# Fitting a nanobody to toxin Y4kP

A surface that mixes methionines with charged side chains asks two things of a binder. It must cover the greasy patches, and it must give polar partners to any charges it takes out of water. This site on toxin Y4kP from Terasakiella poses that problem across a helix and neighbouring loops.

Target sequence: MQIIWLSSAQNDLRLIRDYIFTENPQAAKKVALRLLDKTKMLADMPEMGRSGRVNGTKELVFQDIPFIVVYQLTTEHIEVLRILHTSQKWPDEF

Starting nanobody (VHH), 113 residues: QVQLQESGGGLVQAGGSLRLSCAASGNALGLNVMGWYRQAPGKEREFVAAIDKSGTTNYADSVKGRFTISRDNAKNTVYLQMNSLKPEDTAVYYCASGGRKYWGQGTQVTVSS

A model of the two together, with the target as the first chain:
């Protein structure tokens, strides 16, 4: 199943990586790879995420990093909408 | 074509353990991620656990710490070790891969109180 990263999610990933990089470049790489690797699993297991807080979305949750990947599953694609920190306030809509 | 066959389901007392197996046959070499879903009567199918060829795992919150997924790449077989079973774990368990393309027939797991 094809995974489409919306510009919002690409921007989230870049900002997360850049923020961590200023303190620890190796940690920034590990977090980015962790996010990408787990998100790639969706191609084979698209329903792997839990039901999202925003209606119609699903969430990939991580036990070892404080981020959640928010995605939407259509009949043909997986759309990655956002990557949010666990302490952030969720919007009502994406 | 890929066929997925589950085994190992059954009846068990609460607090007990079961181990499910899923064997992939046919042209299974391209399957990177394999995993388990479950469906209880009258409920939607829900994700349980997944594992890729490198051993990266993902678990539903409801099973973390109790279930362990593993795989034998040489046999194209995935295992789900289920410990500390609860009545809420009662469901048909399905092996799945290929982005909704390949599903097993399901194996019944019943946990009595």
């Amino acid at each position: 199943m094809q995974i489409i990263w919306l510009s919002s999610a690409q921007n989230d990933l870049r900002l997360i990586r850049d923020y961590i990089f200023t303190e620890n470049p190796q940690a920034a790489k590990k977090v980015a790879l962790r996010l990408l690797d787990k998100t790639k699993m969706l191609a084979d297991m698209p329903e792997m995420g839990r039901s999202g807080r925003v209606n119609g979305t699903k969430e990939l949750v991580f036990q070892d990093i404080p981020f959640i990947v928010v995605y939407q599953l259509t009949t043909e694609h997986i759309e990655v909408l956002r990557i949010l920190h666990t302490s952030q306030k969720w919007p009502d809509e994406f | 074509q890929v066929q997925l066959q589950e085994s190992g389901g059954g009846l068990v007392q609460a607090g007990g353990s079961l181990r499910l197996s899923c064997a992939a046959s046919g042209n299974a070499l391209g399957l990177n991620v394999m995993g388990w879903y479950r469906q209880a009567p009258g409920k939607e199918r829900e994700f349980v656990a997944a594992i890729d060829k490198s051993g990266t795992t993902n678990y539903a919150d409801s099973v973390k710490g109790r279930f362990t997924i593993s795989r034998d790449n040489a046999k194209n077989t995935v295992y789900l070790q289920m410990n500390s079973l609860k009545p809420e774990d009662t469901a048909v368990y399905y092996c799945a891969s290929g982005g909704r393309k390949y599903w097993g027939q399901g194996t019944q797991v019943t946990v009595s109180s």

All structures and binding outcomes here come from computation, and none has been measured. Numbering is sequential along each chain, without an antibody scheme. Mutations are always in the binder, and each variant is built on and compared with the incumbent, the best design so far. The first incumbent is the starting nanobody, which has no reliably modelled position on the target.

## 1. S97T/R100I

The predicted consequence of S97T/R100I is weakened binding. Both mutations put β-branched side chains into CDR3, and one removes a positive charge. Neither design docks convincingly, so contacts cannot explain the difference.

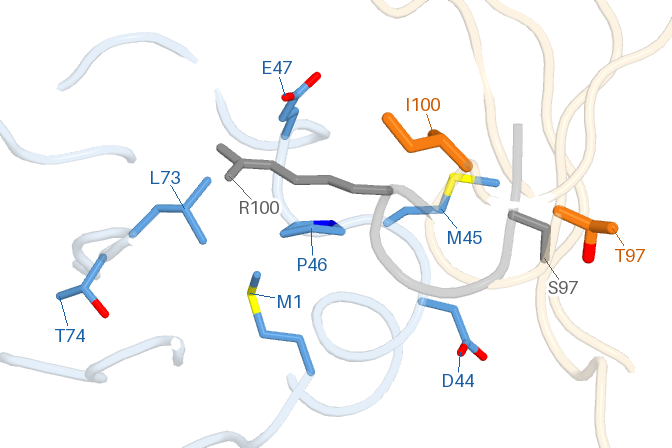
R100I and S97T near target M1, D44 and M45 to E47, with old side chains gray, new ones orange and target residues blue. In every panel, a dashed line is a polar contact in that particular model; the text counts only contacts that most of the models share.

## 2. D52E/G98W

With D52E/G98W, the binder is expected to hold the target less firmly. The CDR2 acid grows by a methylene and a flexible CDR3 glycine becomes a bulky indole. The pose stays uncertain, and both are dropped.

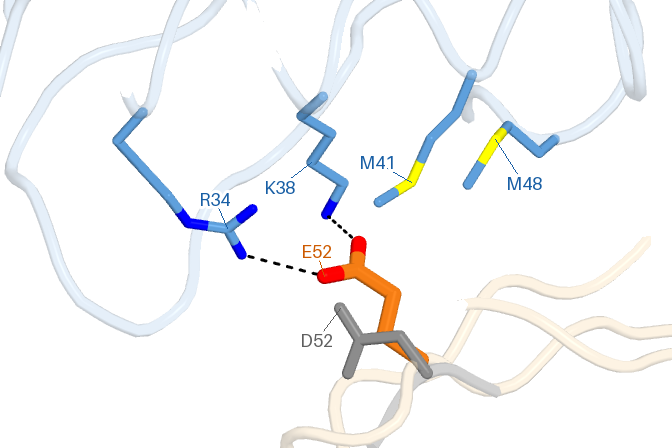
D52E with target R34, K38, M41 and M48, the old binder overlaid on the new pose.

## 3. V33I/G99A

V33I/G99A leaves the nanobody a weaker binder in the model. A little extra hydrocarbon in CDR1 and CDR3 yields no defined interface, and the starting design stays.

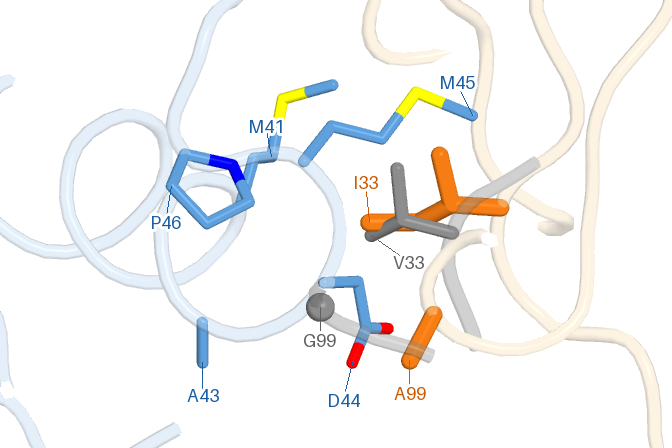
V33I and G99A beside target M41 and A43 to P46.

## 4. G35Y/T57S

As a variant of the incumbent, G35Y/T57S is a weaker predicted binder. CDR1 gains an aromatic ring and CDR2 loses a methyl group. Without a trustworthy pose, I cannot assign the loss to either.

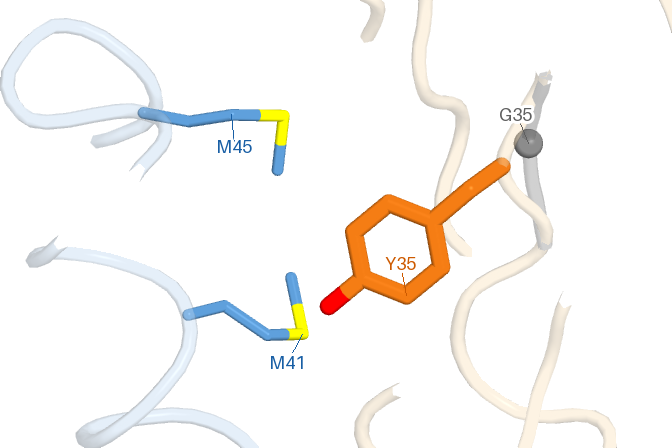
G35Y with target M41 and M45, the old binder overlaid on the new pose.

## 5. D52I/N58R

The computed consequence of D52I/N58R is weaker binding. Removing an acid and adding an arginine makes CDR2 more positive, but the binder still finds no settled position, and the pair is discarded.

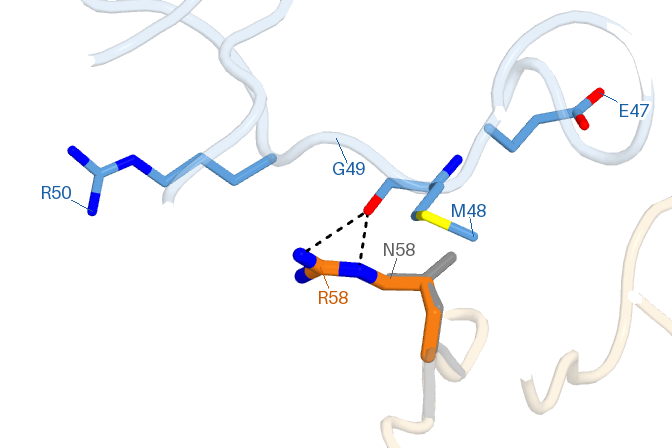
N58R near target E47 to R50, the old binder overlaid on the new pose.

## 6. G35Q/G98D

With G35Q/G98D, the modelled hold on the target loosens. Glycines in CDR1 and CDR3 acquire polar side chains, which may cost space or backbone freedom, although there are no dependable contacts to check that against.

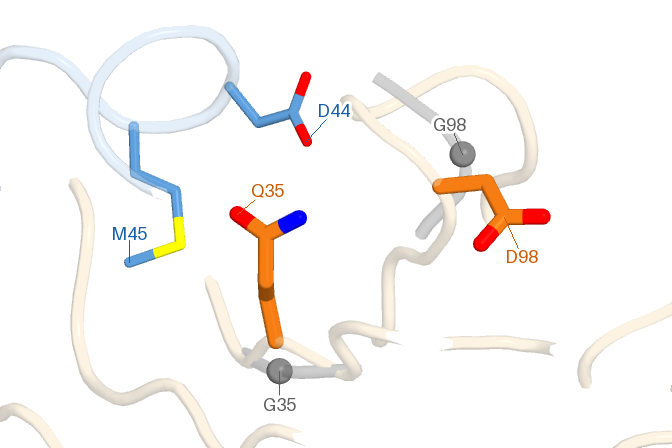
G98D and G35Q with target D44 and M45, the old binder overlaid on the new pose.

## 7. N58F/S97H

N58F/S97H leaves the nanobody about as good a binder, by prediction. Rings enter CDR2 and CDR3, but a tie between two poorly placed designs says little about either position. The starting design remains the incumbent.

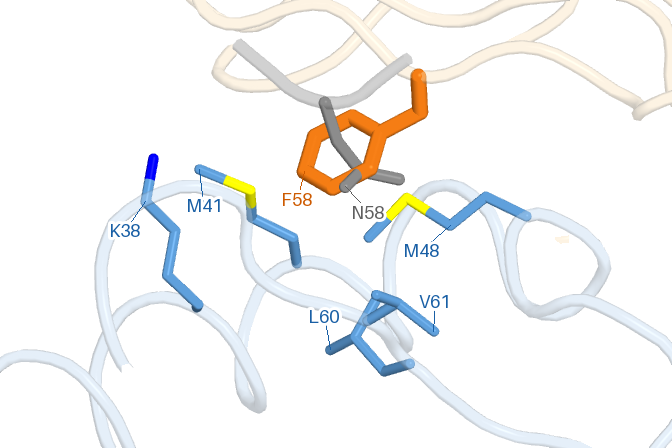
N58F near target K38, M41, M48, L60 and V61.

## 8. G35E/S97R

Against the incumbent, G35E/S97R is computed to be a weaker binder. Long, oppositely charged side chains replace small ones in CDR1 and CDR3. Docking remains unresolved, and neither is kept.

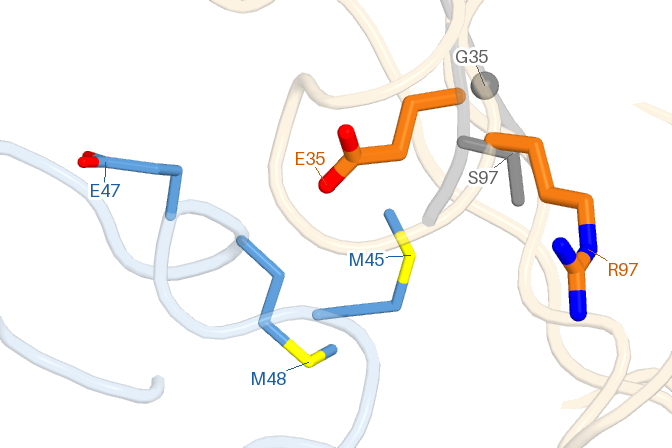
G35E and S97R with target M45, E47 and M48, the old binder overlaid on the new pose.

## 9. N32K/G99S

The predicted consequence of N32K/G99S is strengthened binding, and a credible pose appears. In CDR3, S99 hydrogen-bonds to target D44, while K32 in CDR1 just grazes the same residue. A hydroxyl and a nearby positive charge both suit an aspartate, so either could be helping. Both go into the new incumbent.

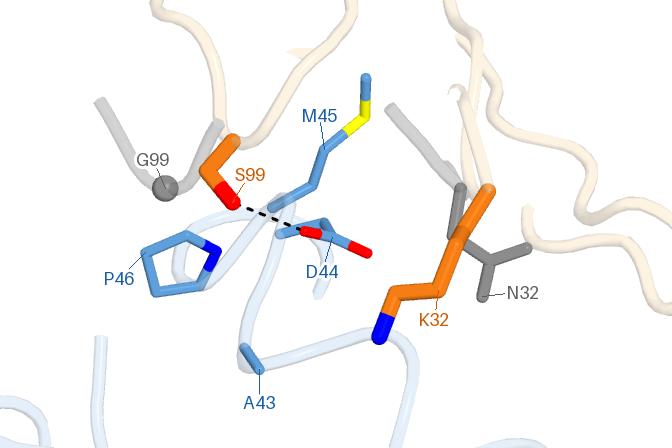
G99S and N32K beside target A43, D44, M45 and P46.

## 10. G35F/R100N

With G35F/R100N, the binder is predicted to hold the target far less firmly, and the pose dissolves. In the incumbent, R100 rests against target P46 and E47 and forms a salt bridge with the latter, which neutral asparagine cannot reproduce. G35 lies at the edge of target M45, where a phenyl ring may not fit. Either could explain the loss, and both are dropped.

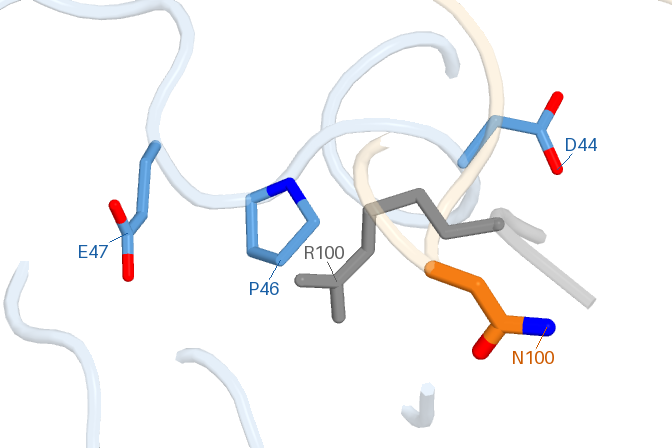
R100N beside target D44, P46 and E47.

## 11. T56L/S99N

T56L/S99N leaves the nanobody a stronger binder in the model. T56 in CDR2 already lies against target K38 and M41, and leucine extends that contact to D37. It plausibly suits the methionine and the aliphatic parts of its charged neighbours. Binder D52 also settles against target M41, while N99 keeps a hydrogen bond to target D44, now involving backbone. The pair is carried forward with the credit shared.

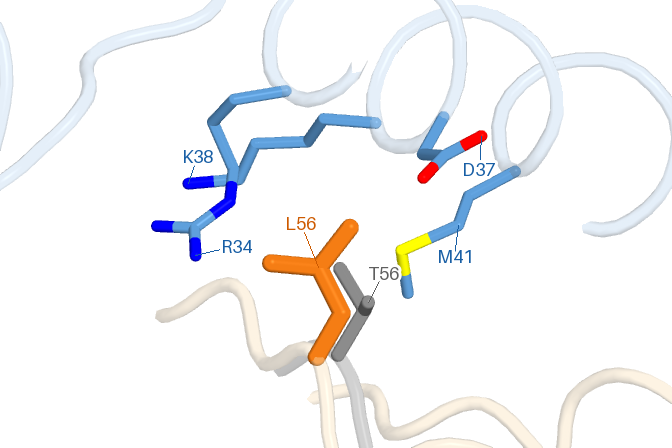
T56L against target R34, D37, K38 and M41.

## 12. D52L/N99S

As a variant of the incumbent, D52L/N99S is a far weaker predicted binder. With no secure pose, neither the packing of D52 on target M41 nor the bond from N99 to target D44 can be traced. Serine at 99 worked in variant 9, so I suspect D52L, even though leucine looks a natural partner for methionine. The incumbent stands.

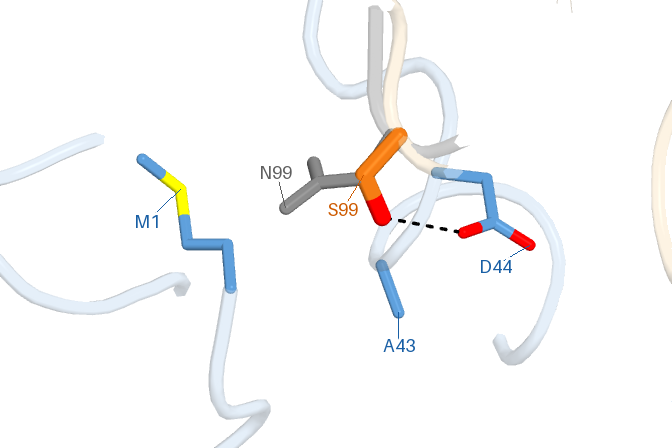
N99S near target M1, A43 and D44.

## 13. G35D/I51V

The computed consequence of G35D/I51V is much weaker binding, with no stable placement. G35 and CDR2's I51 only brush target M45 and M41, respectively. A carboxylate beside a methionine could be costly to desolvate, and shortening I51 might disturb the binder's own packing. Neither is retained.

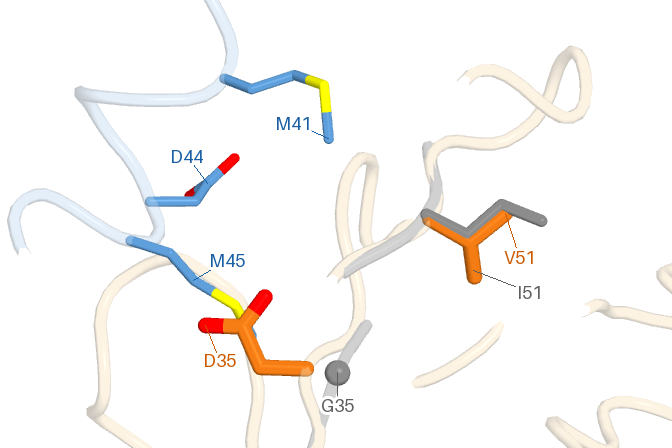
G35D and I51V with target M41, D44 and M45, the variant overlaid on the earlier design's pose.

## 14. G98S/N99S

With G98S/N99S, the binder is expected to hold the target more firmly. Position 98 skims target D44 before and after. S99 now makes a backbone-to-backbone hydrogen bond with D44 and also bonds to target E47. Binder F47 loses its packing on target E47, and R100 its packing on target P46.

Since S99 was also present in variant 9, serine at 98 may be helping the loop present it differently, though that is not isolated. This becomes the incumbent.

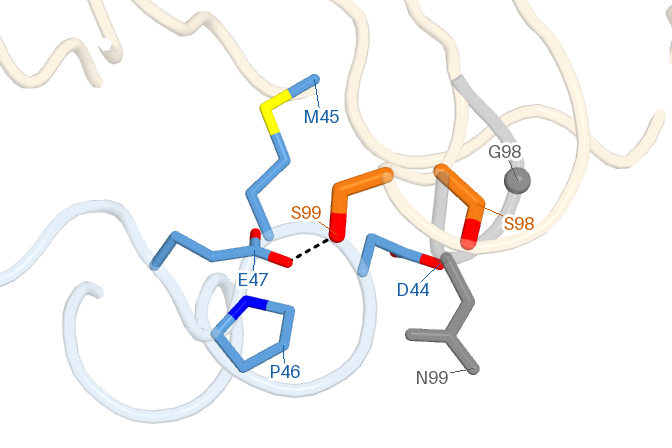
N99S and G98S along target D44 to E47, the old binder overlaid on the new pose.

## 15. T57S/A96S

T57S/A96S leaves the nanobody a stronger binder, by prediction. Position 57 in CDR2 stays marginal to target K38, as does position 96, at the base of CDR3, to target M45. Those contacts do not explain the gain. Framework Y37 of the binder newly packs against target E47, which suggests a small readjustment of the interface. Both serines are kept.

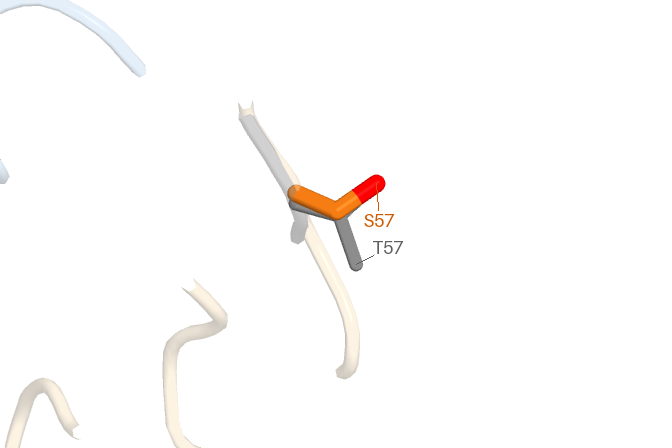
T57S, with no target residue close enough to be drawn.

## 16. L56T/N58D

Against the incumbent, L56T/N58D is computed to be a far weaker binder, and its pose is unreliable. L56 had covered target D37, K38 and M41. N58 had packed against target K38 and M48, hydrogen-bonding to the lysine and to the methionine's backbone.

Aspartate might seem attractive beside a lysine, but it lacks the amide's hydrogen-bond donor. Because T56 supported a pose in variant 9, N58D is the likelier cause, though lost leucine packing may add to it. Both are rejected.

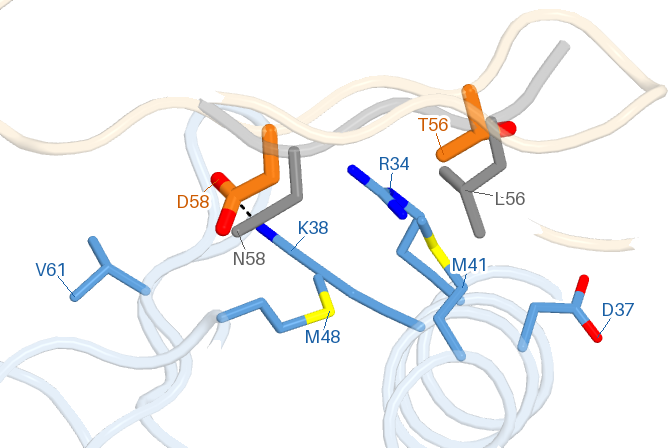
N58D and L56T with target R34, D37, K38, M41, M48 and V61.

## 17. G35D/S98L

The predicted consequence of G35D/S98L is greatly weakened binding, and docking becomes uncertain. G35 had lightly touched target M45, and S98 target D44. Leucine offers that acid no polar partner. At 35, aromatic, amide and acidic replacements have all accompanied losses, which suggests a lack of room, although each came with another mutation. The incumbent is unchanged.

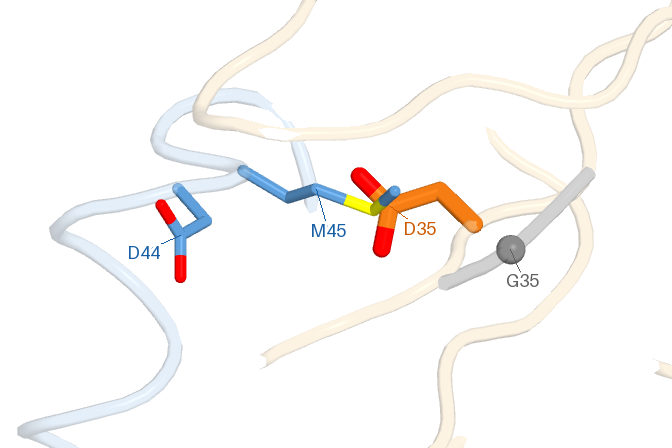
G35D with target D44 and M45, the variant overlaid on the earlier design's pose.

## 18. D52L/S98G

With D52L/S98G, the modelled hold on the target is far looser, and no convincing pose remains. D52 and S98 make only glancing contact with target M41 and D44, respectively, too little to explain this. G98 was tolerated in earlier incumbents, so suspicion again falls on D52L. The aspartate may help shape CDR2. Neither mutation is kept.

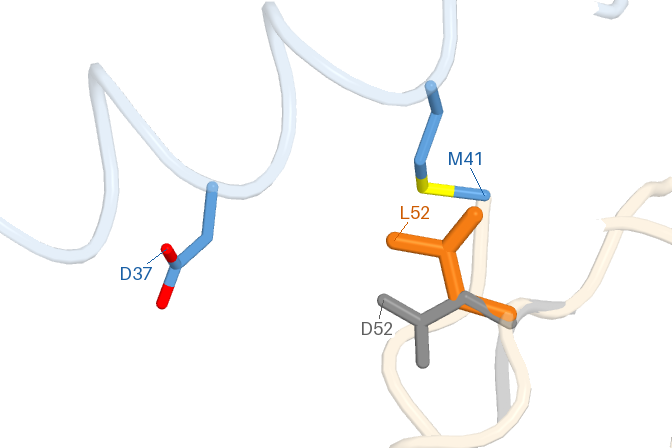
D52L with target D37 and M41, the variant overlaid on the earlier design's pose.

## What this target wants from a binder

The best design is variant 15, which carries N32K/T56L/T57S/A96S/G98S/G99S. It has a confidently modelled interface and is predicted to bind far better than the starting nanobody.

Final sequence: QVQLQESGGGLVQAGGSLRLSCAASGNALGLKVMGWYRQAPGKEREFVAAIDKSGLSNYADSVKGRFTISRDNAKNTVYLQMNSLKPEDTAVYYCSSSSRKYWGQGTQVTVSS

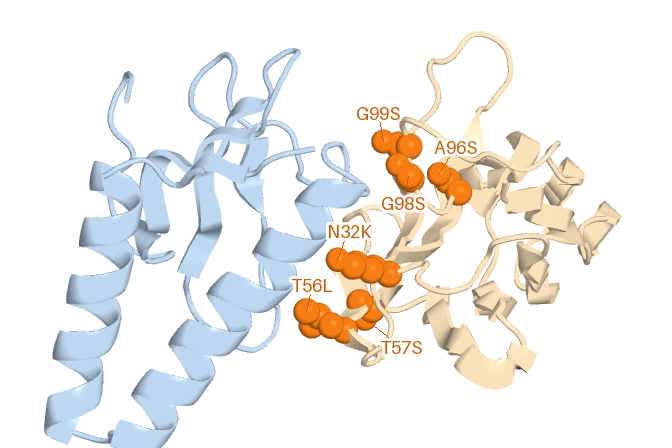
The final complex, with the target pale blue, the binder pale orange and side chains that differ from the start as orange spheres.

The predictions favor nonpolar cover for the target's methionines. Binder V33 lies on target M41, D44 and M45, and L56 on target D37, K38 and M41. Framework aromatics continue that surface, with Y37 on target M45 and E47 and F47 on target M48.

They also favor well-placed polar partners around that cover. Binder N58 supplies an amide for target K38 and the M48 backbone. A small serine at 99 bonds to the target's D44 backbone and to E47, which also hydrogen-bonds with binder Y37. Framework D61 forms a salt bridge with target R50, while binder R100 ends up packed against target M1.

The changes to avoid appear to be any side chain at binder position 35, replacement of D52 and an acid at 58. Bulky or acidic residues at 98 and loss of R100 also accompany weaker predicted binding. Mutations always came in pairs, so these preferences are inferences, best supported at 35 and 52, where different substitutions with different partners consistently fare worse.